Sequence variants of a minibinder against PTS lactose/cellobiose transporter subunit IIA

The starting design is a 75-residue minibinder that rests its first and third helices on a largely helical surface of its target, the PTS lactose/cellobiose transporter subunit IIA from the Terrabacteria group. All structures and effects on binding described here are computed predictions, not laboratory measurements.

Target sequence: MDVIQECMKMISFGGDAKSLAMLAIKQAREGRHQEAEDTIKKAEESLLKSHQAHTDLLSYDAEKQDLQVTLFMVHAADHLNAAETVFMLARELILLHREVQKCTKLH

Starting binder sequence: SDDEIEKRMFKTAIAMFRTIIDALKSGRGMDAETRRKLSALLKRQEALLEEAKDRDTPITRFIRDVAADFRIFLQ

The predicted pose of the binder on its target:
């Protein structure tokens, strides 16, 4: 297993998911609800792949890793955790924007 | 506006992440074409960050952190 390559997967899929989730919130705020739904689904797909890379790393026995590699693994896990938090909140914010817009008839 | 700049930052970041993802899935790794594409996208992102330099927000901090990661990847 190439630990650096798996960390790059975690960072890249996690960052993709986070960026898409943030765009989905903006789309929902603008009343583009179908676009927001499509975008948040893509965010979920990337988030799952970030989790898969993390799971692969956890199955690796990494005793006596280089300090720089260990710090990079922590950095990659931070990206995944941030992406998961943003994704979860984005789903709630998308629903909230939809409900507020129904009540105010902003169209 | 701030909203339009942020949307461009996120779209640029998505393009950067997907460039790495595609390179890894294809088995090409960080070849010369991938490095050139990432460098161009990073330059675009840095221009957007310069345009927004007077705004220190959670979003601009995230985009700066992403840019720093990519500088490391390109070394």
């Amino acid at each position: 297993m190439d630990v650096i390559q798996e960390c790059m997967k975690m960072i890249s899929f996690g960052g993709d998911a986070k960026s898409l989730a943030m765009l989905a919130i903006k789309q929902a705020r603008e009343g583009r609800h179908q676009e927001a739904e499509d975008t948040i689904k893509k965010a979920e797909e990337s988030l799952l792949k970030s989790h898969q890379a993390h799971t692969d790393l956890l199955s690796y026995d990494a005793e006596k890793q280089d300090l720089q590699v260990t710090l990079f693994m922590v950095h990659a896990a931070d990206h995944l955790n941030a992406a998961e938090t943003v994704f979860m909140l984005a789903r709630e914010l998308i629903l909230l924007h939809r409900e507020v817009q129904k009540c105010t008839k902003l169209h | 506006s701030d909203d339009e700049i942020e949307k461009r930052m996120f779209k640029t970041a998505i393009a950067m992440f997907r460039t790495i993802i595609d390179a890894l899935k294809s088995g090409r790794g960080m070849d010369a074409e991938t490095r050139r594409k990432l460098s161009a996208l990073l330059k675009r992102q840095e221009a957007l960050l310069e345009e927004a330099k007077d705004r220190d927000t959670p979003i601009t901090r995230f985009i700066r952190d992403v840019a720093a990661d990519f500088r490391i990847f390109l070394q």

Along binder helix 1, Phe10, Ile14, Phe17, Ile20, Ile21 and Leu24 cover the target from Lys26 back to Gln5. Binder Asp3, Glu6 and Lys7 face a charged patch of target Lys26, Arg29, Glu30 and Arg32, while binder Arg18 pairs with target Asp16. Helix 3 contributes Ile59, Phe62, Asp69 and Phe73. Each variant is made from, and compared with, the best binder so far, called the reference.

1. Q: What does p.Phe62His do in helix 3?

A: It is predicted to be beneficial, and the variant becomes the reference. Both rings lie against target Lys18, so the contacts do not explain the gain. A smaller, more polar ring may be a better neighbour for the charged lysine.

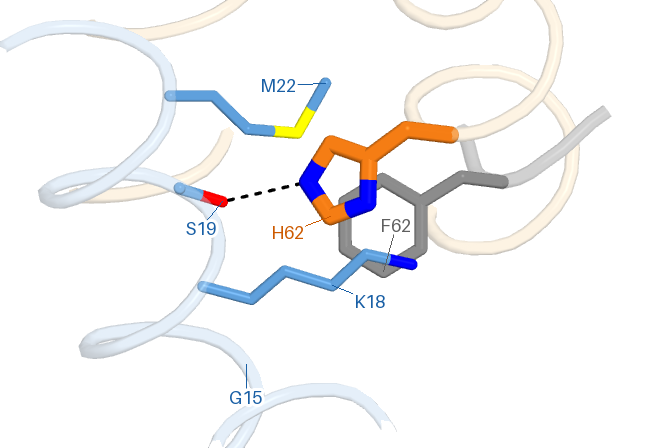
The p.Phe62His site, with the old side chain gray, the new one orange, and target Gly15, Lys18, Ser19 and Met22 blue. These views use one predicted model apiece and draw its polar contacts as dashes; only those that persist from model to model count as bonds in the text.

2. Q: How does p.Asp69Ser, also in helix 3, fare?

A: Predicted affinity falls sharply, so Asp69 stays. The aspartate hydrogen-bonds to target His75 and His79, whereas the serine variant cannot be placed reliably on the target. Serine, short and uncharged, probably cannot engage both histidines as a carboxylate does.

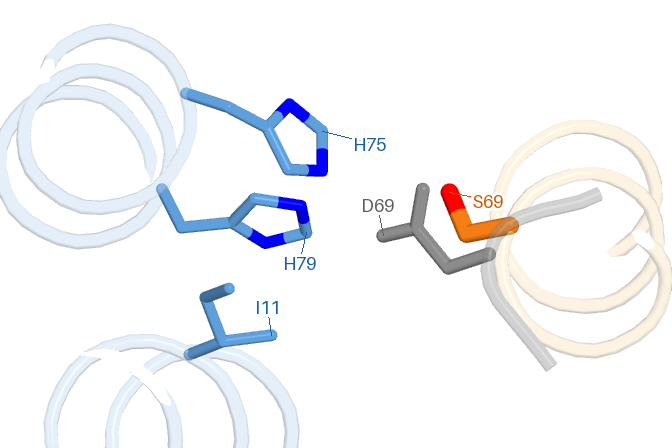
The p.Asp69Ser site with target Ile11, His75 and His79.

3. Q: What follows from p.Phe17Thr in helix 1?

A: The predicted effect is strongly negative, and the replacement is dropped. Phe17 spreads over target Ile11, Ser12, Gly15 and Asp16; with threonine, no dependable bound arrangement emerges. Glycine leaves a hollow on a helix surface, which a short, branched side chain is unlikely to fill.

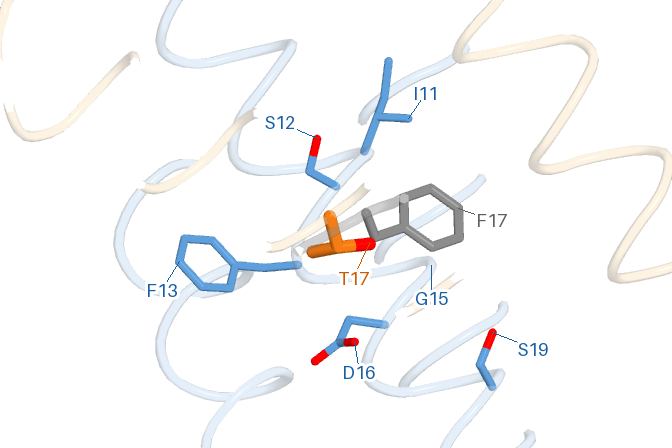
The p.Phe17Thr site with target Ile11, Ser12, Gly15 and Asp16.

4. Q: And p.Phe17His at the same position?

A: Predicted affinity rises, and His17 joins His62 in the reference. Histidine gives up target Ile11 but still covers Ser12, Gly15 and Asp16. It plausibly supplies a flat ring over the glycine while better suiting the polar residues around it. Other contacts shift too: binder Arg18 gains a hydrogen bond to target Ser46, for example, and binder Lys7 loses its salt bridge to target Glu30.

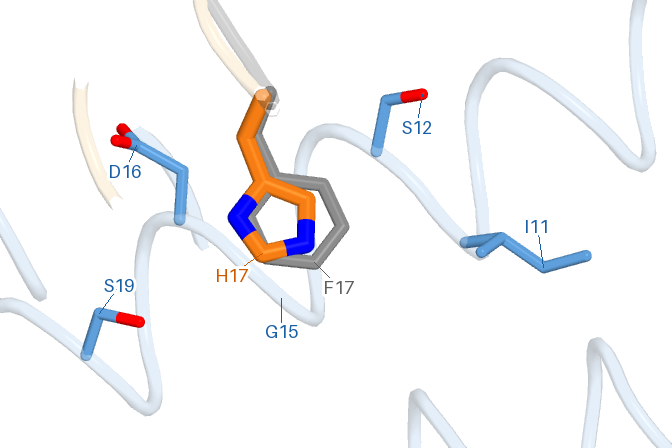
The p.Phe17His site with target Ile11, Ser12, Gly15 and Asp16.

5. Q: What is the effect of p.Leu24Phe, late in helix 1?

A: It is predicted to diminish binding, so Leu24 is retained. Leucine touches target Gln5, Met8 and Lys9. Phenylalanine keeps the first two but loses the lysine, although binder Met30 now reaches target Met8. The rigid ring may follow this surface less closely.

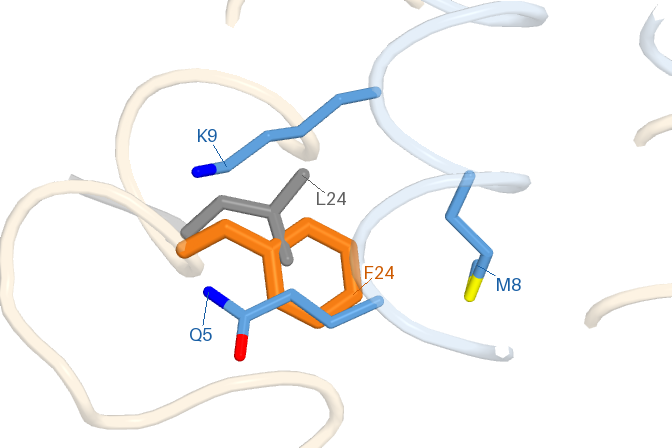
The p.Leu24Phe site with target Gln5, Met8 and Lys9.

6. Q: How does the charge reversal p.Glu6Arg, early in helix 1, turn out?

A: It is predicted to be highly deleterious, and Glu6 stays. Glutamate lies against target Lys26 and forms a salt bridge with it, while the arginine variant has no trustworthy placement. A positive charge near target Lys26 and Arg29 is probably repelled.

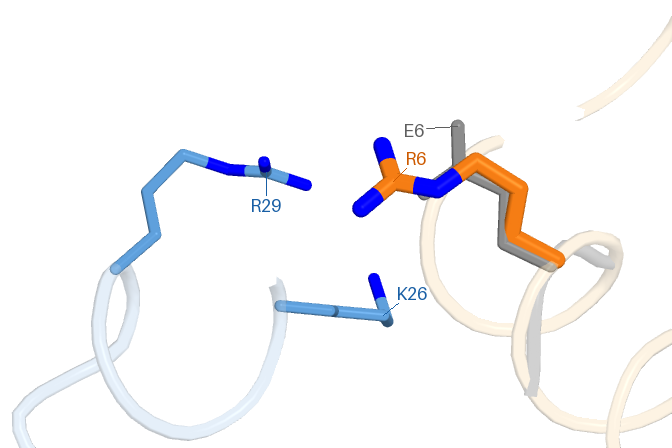
The p.Glu6Arg variant laid onto the reference pose, with target Lys26 and Arg29.

7. Q: What happens with p.Ile21Phe in helix 1?

A: Predicted affinity drops steeply, leaving the reference unchanged. Ile21 nestles against target Ser12 and Phe13, and with phenylalanine the binder's position becomes uncertain. The ring may be too bulky for the space between the helices.

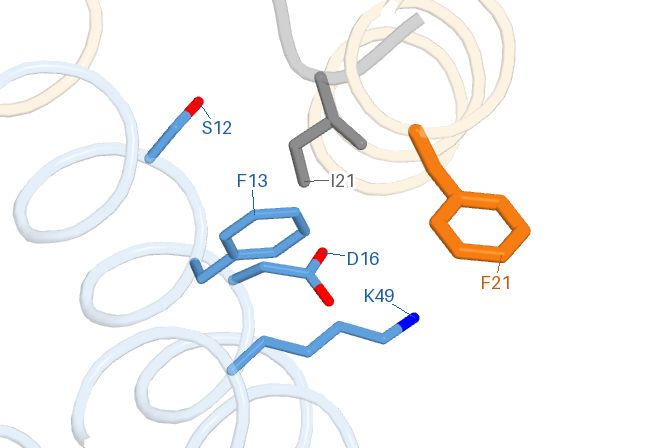
The p.Ile21Phe site with target Ser12, Phe13, Asp16 and Lys49.

8. Q: Back in helix 3, what does p.His62Tyr do?

A: The predicted effect is negative, so His62 remains. In the current reference, histidine contacts target Lys18, Ser19 and Met22 and hydrogen-bonds to the serine. Tyrosine keeps that bond and adds another to the backbone of target Gly15, but packs only against the lysine. Binder Leu and aromatic residues nearby are unchanged, though Phe10 loses touch with target Ser19. The compact ring's fit seems to count for more than an extra hydrogen bond.

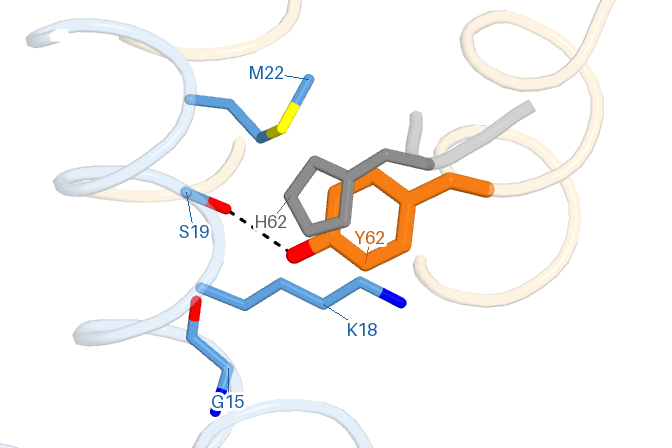
The p.His62Tyr site with target Gly15, Lys18, Ser19 and Met22.

9. Q: How does p.Phe10Leu in helix 1 compare?

A: It is predicted to boost binding greatly, and Leu10 enters the reference. Leucine keeps the contacts with target Ser19, Met22 and Leu23 and lets go of Lys26. Binder Lys7 regains target Leu23 and its salt bridge to Glu30, and target Ser19 now packs with binder Ile14 instead of His62. The smaller side chain may let helix 1 settle more snugly.

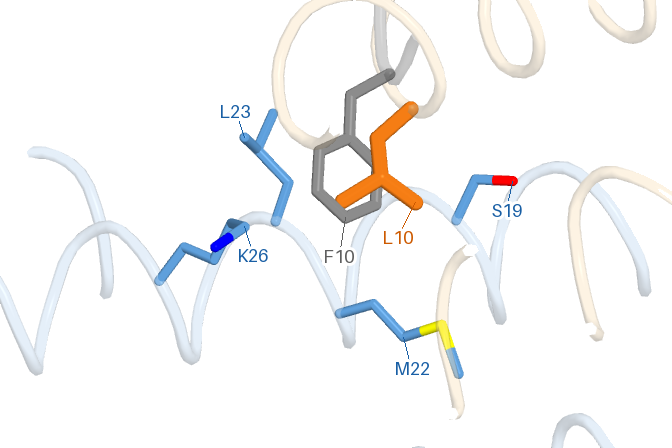
The p.Phe10Leu site with target Ser19, Met22, Leu23 and Lys26.

10. Q: What comes of p.Arg18Ile in helix 1?

A: A large fall in affinity is predicted, and Arg18 is kept. Arginine rests on target Asp16 and forms a salt bridge to it; the isoleucine variant yields no convincing complex. A short hydrocarbon presumably leaves that aspartate at the interface without its charge partner.

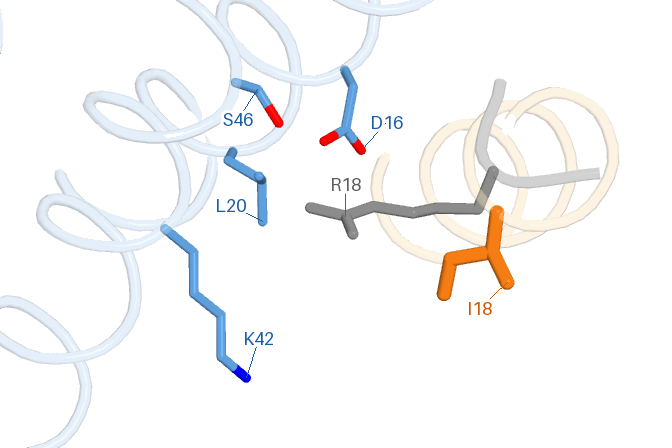
The p.Arg18Ile variant laid onto the reference pose, with target Asp16, Leu20, Lys42 and Ser46.

11. Q: What does p.Ile59Trp do in helix 3?

A: It is predicted to be roughly neutral, and the reference keeps Ile59. Isoleucine touches target Met22 and Lys26. Tryptophan also reaches target Ile25 and hydrogen-bonds to the methionine's backbone. These additions bring no evident gain, suggesting that the position contributes little.

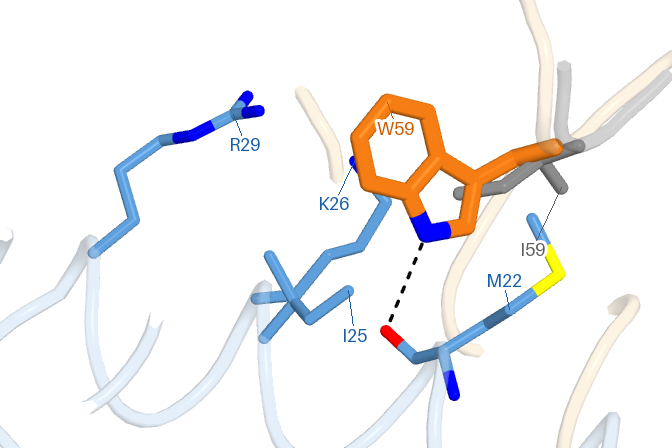
The p.Ile59Trp site with target Met22, Ile25, Lys26 and Arg29.

12. Q: How does p.Ile21Leu in helix 1 fare?

A: Predicted affinity is about unchanged, so Ile21 stays. Leucine meets the same target residues, Ser12 and Phe13. Binder Leu24 loses target Lys9, while binder Lys25 is no longer close to the like-charged target Lys49. An aliphatic side chain of equal size apparently fits where phenylalanine does not.

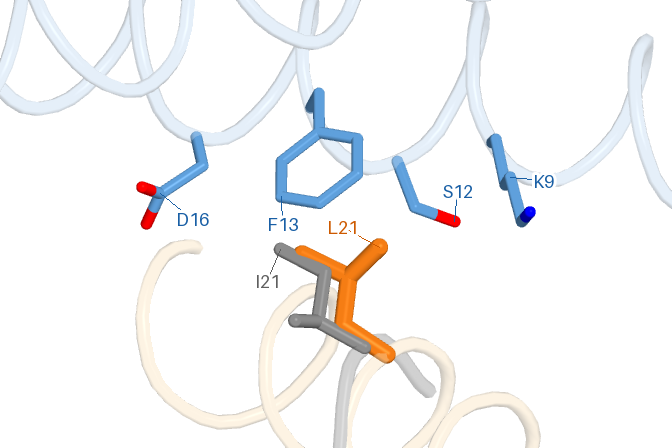
The p.Ile21Leu site with target Lys9, Ser12, Phe13 and Asp16.

13. Q: What results from combining p.Lys7Glu and p.Lys25Glu, toward opposite ends of helix 1?

A: The predicted effect is positive, and both replacements pass into the reference. Lys7 pairs with target Glu30 but sits near target Arg32; Glu7 instead bridges to target Lys26 and Arg32, at the price of being near Glu30. At binder position 25, a like-charge encounter with target Lys49 becomes a salt bridge. Binder Asp3 and Glu6 lose their own bridges to target Lys26. Better overall charge matching is the likely cause, but neither replacement can be credited alone.

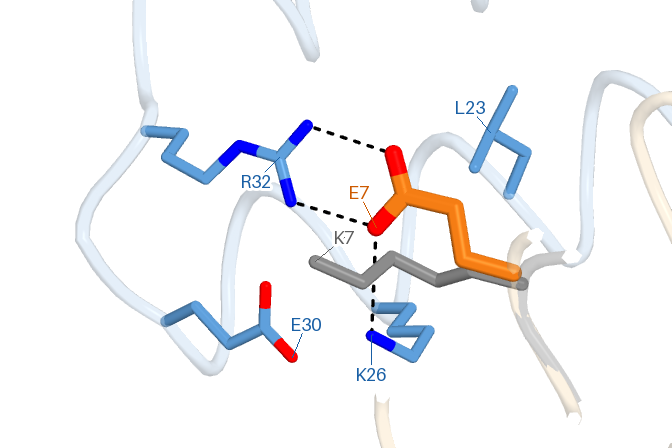
The p.Lys7Glu site with target Leu23, Lys26, Glu30 and Arg32.

14. Q: What is the effect of p.Ile59Val in helix 3?

A: Essentially no change in binding is predicted, and the reference stands. Ile59 by now only grazes target Met22 and Lys26, while valine sits against the methionine. Target Lys26 switches its salt bridge from binder Glu7 to Asp3. With both larger and smaller residues tolerated, position 59 appears permissive.

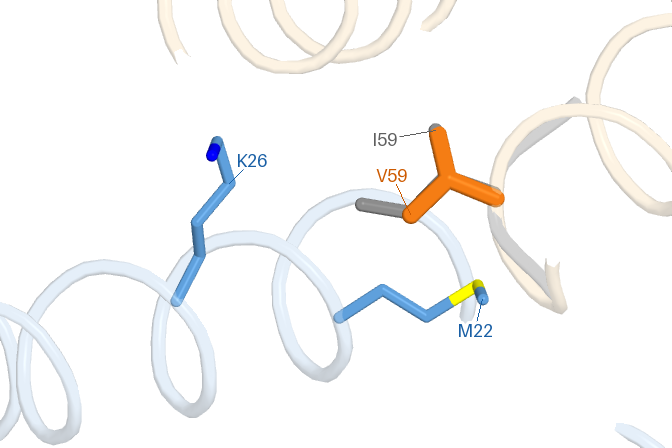
The p.Ile59Val site with target Met22 and Lys26.

15. Q: How do p.Glu6Trp and p.Ile21Met act together in helix 1?

A: The pair is predicted to diminish binding severely, and neither is kept. Position 6 only brushes target Lys26 before and after, and methionine, like isoleucine, contacts target Ser12, Phe13 and Asp16. The contacts do not account for the loss. Removing a negative charge near the basic patch or adding a flexible side chain could each cost something, but this variant cannot separate them.

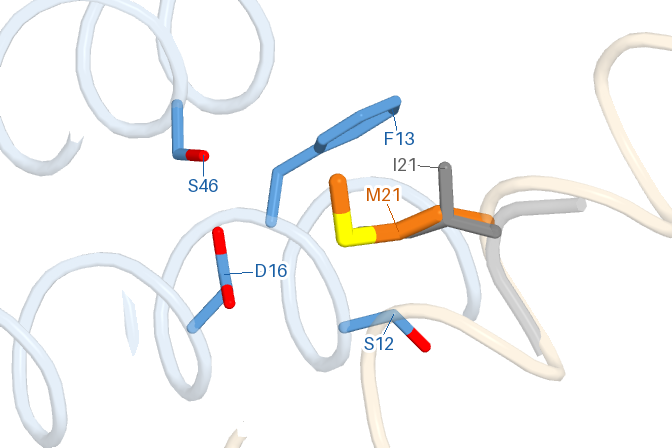
The p.Ile21Met site with target Ser12, Phe13, Asp16 and Ser46.

16. Q: What does p.Ala13Arg do in the middle of helix 1?

A: It is predicted to be deleterious, so Ala13 remains. Either residue makes only glancing contact with target Ser19. Elsewhere, target Met8 trades binder Ile20 for Met30, and binder Glu25 gains target Phe13. No clear cause emerges, though arginine adds bulk and charge without finding a partner.

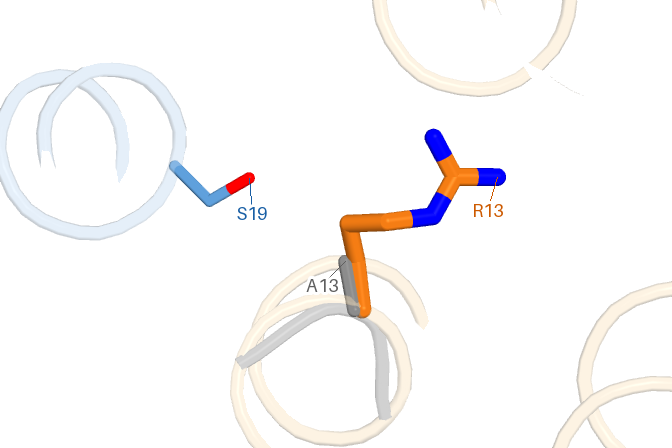
The p.Ala13Arg site with target Ser19.

The best design overall is variant 13, which carries p.Lys7Glu, p.Phe10Leu, p.Phe17His, p.Lys25Glu and p.Phe62His. It is predicted to bind far better than the start, and its interface is modelled with confidence.

Final binder sequence: SDDEIEERMLKTAIAMHRTIIDALESGRGMDAETRRKLSALLKRQEALLEEAKDRDTPITRHIRDVAADFRIFLQ

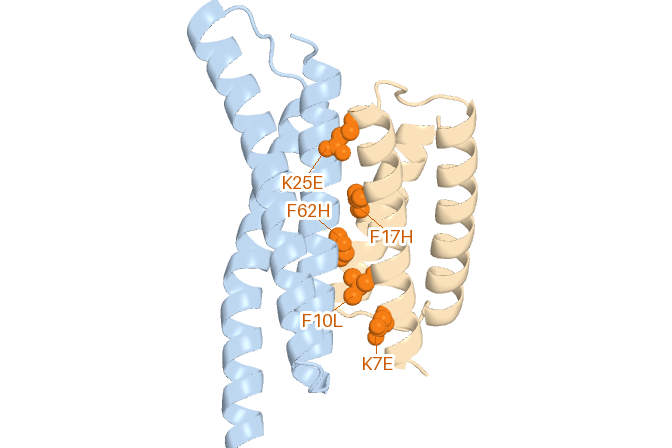
The whole final complex, with the target pale blue, the binder pale orange and the side chains that differ from the start as orange spheres.

For this target, the predictions favor a binder whose first helix presents medium-sized aliphatic side chains: Leu10 against target Ser19, Met22 and Leu23, isoleucine or leucine at 21 against target Ser12 and Phe13, and Leu24 against target Gln5, Met8 and Lys9. They favor compact, polar rings at binder positions 17, over target Gly15, and 62, beside target Lys18 and Ser19. Binder Ile14, Ile20 and Phe73 also line the interface but are untested, and position 59 accepts hydrophobic residues of quite different sizes.

The favored polar pairings are binder Arg18 with target Asp16, binder Asp69 with target His75 and His79, and, taken together, binder Glu7 and Glu25 with target Lys26, Arg32 and Lys49. The predictions argue against phenylalanine at binder positions 10, 21 and 24, the larger rings at 62, threonine at 17, arginine at 6 or 13, Trp6 combined with Met21, and giving up the charged side chains at 18 and 69.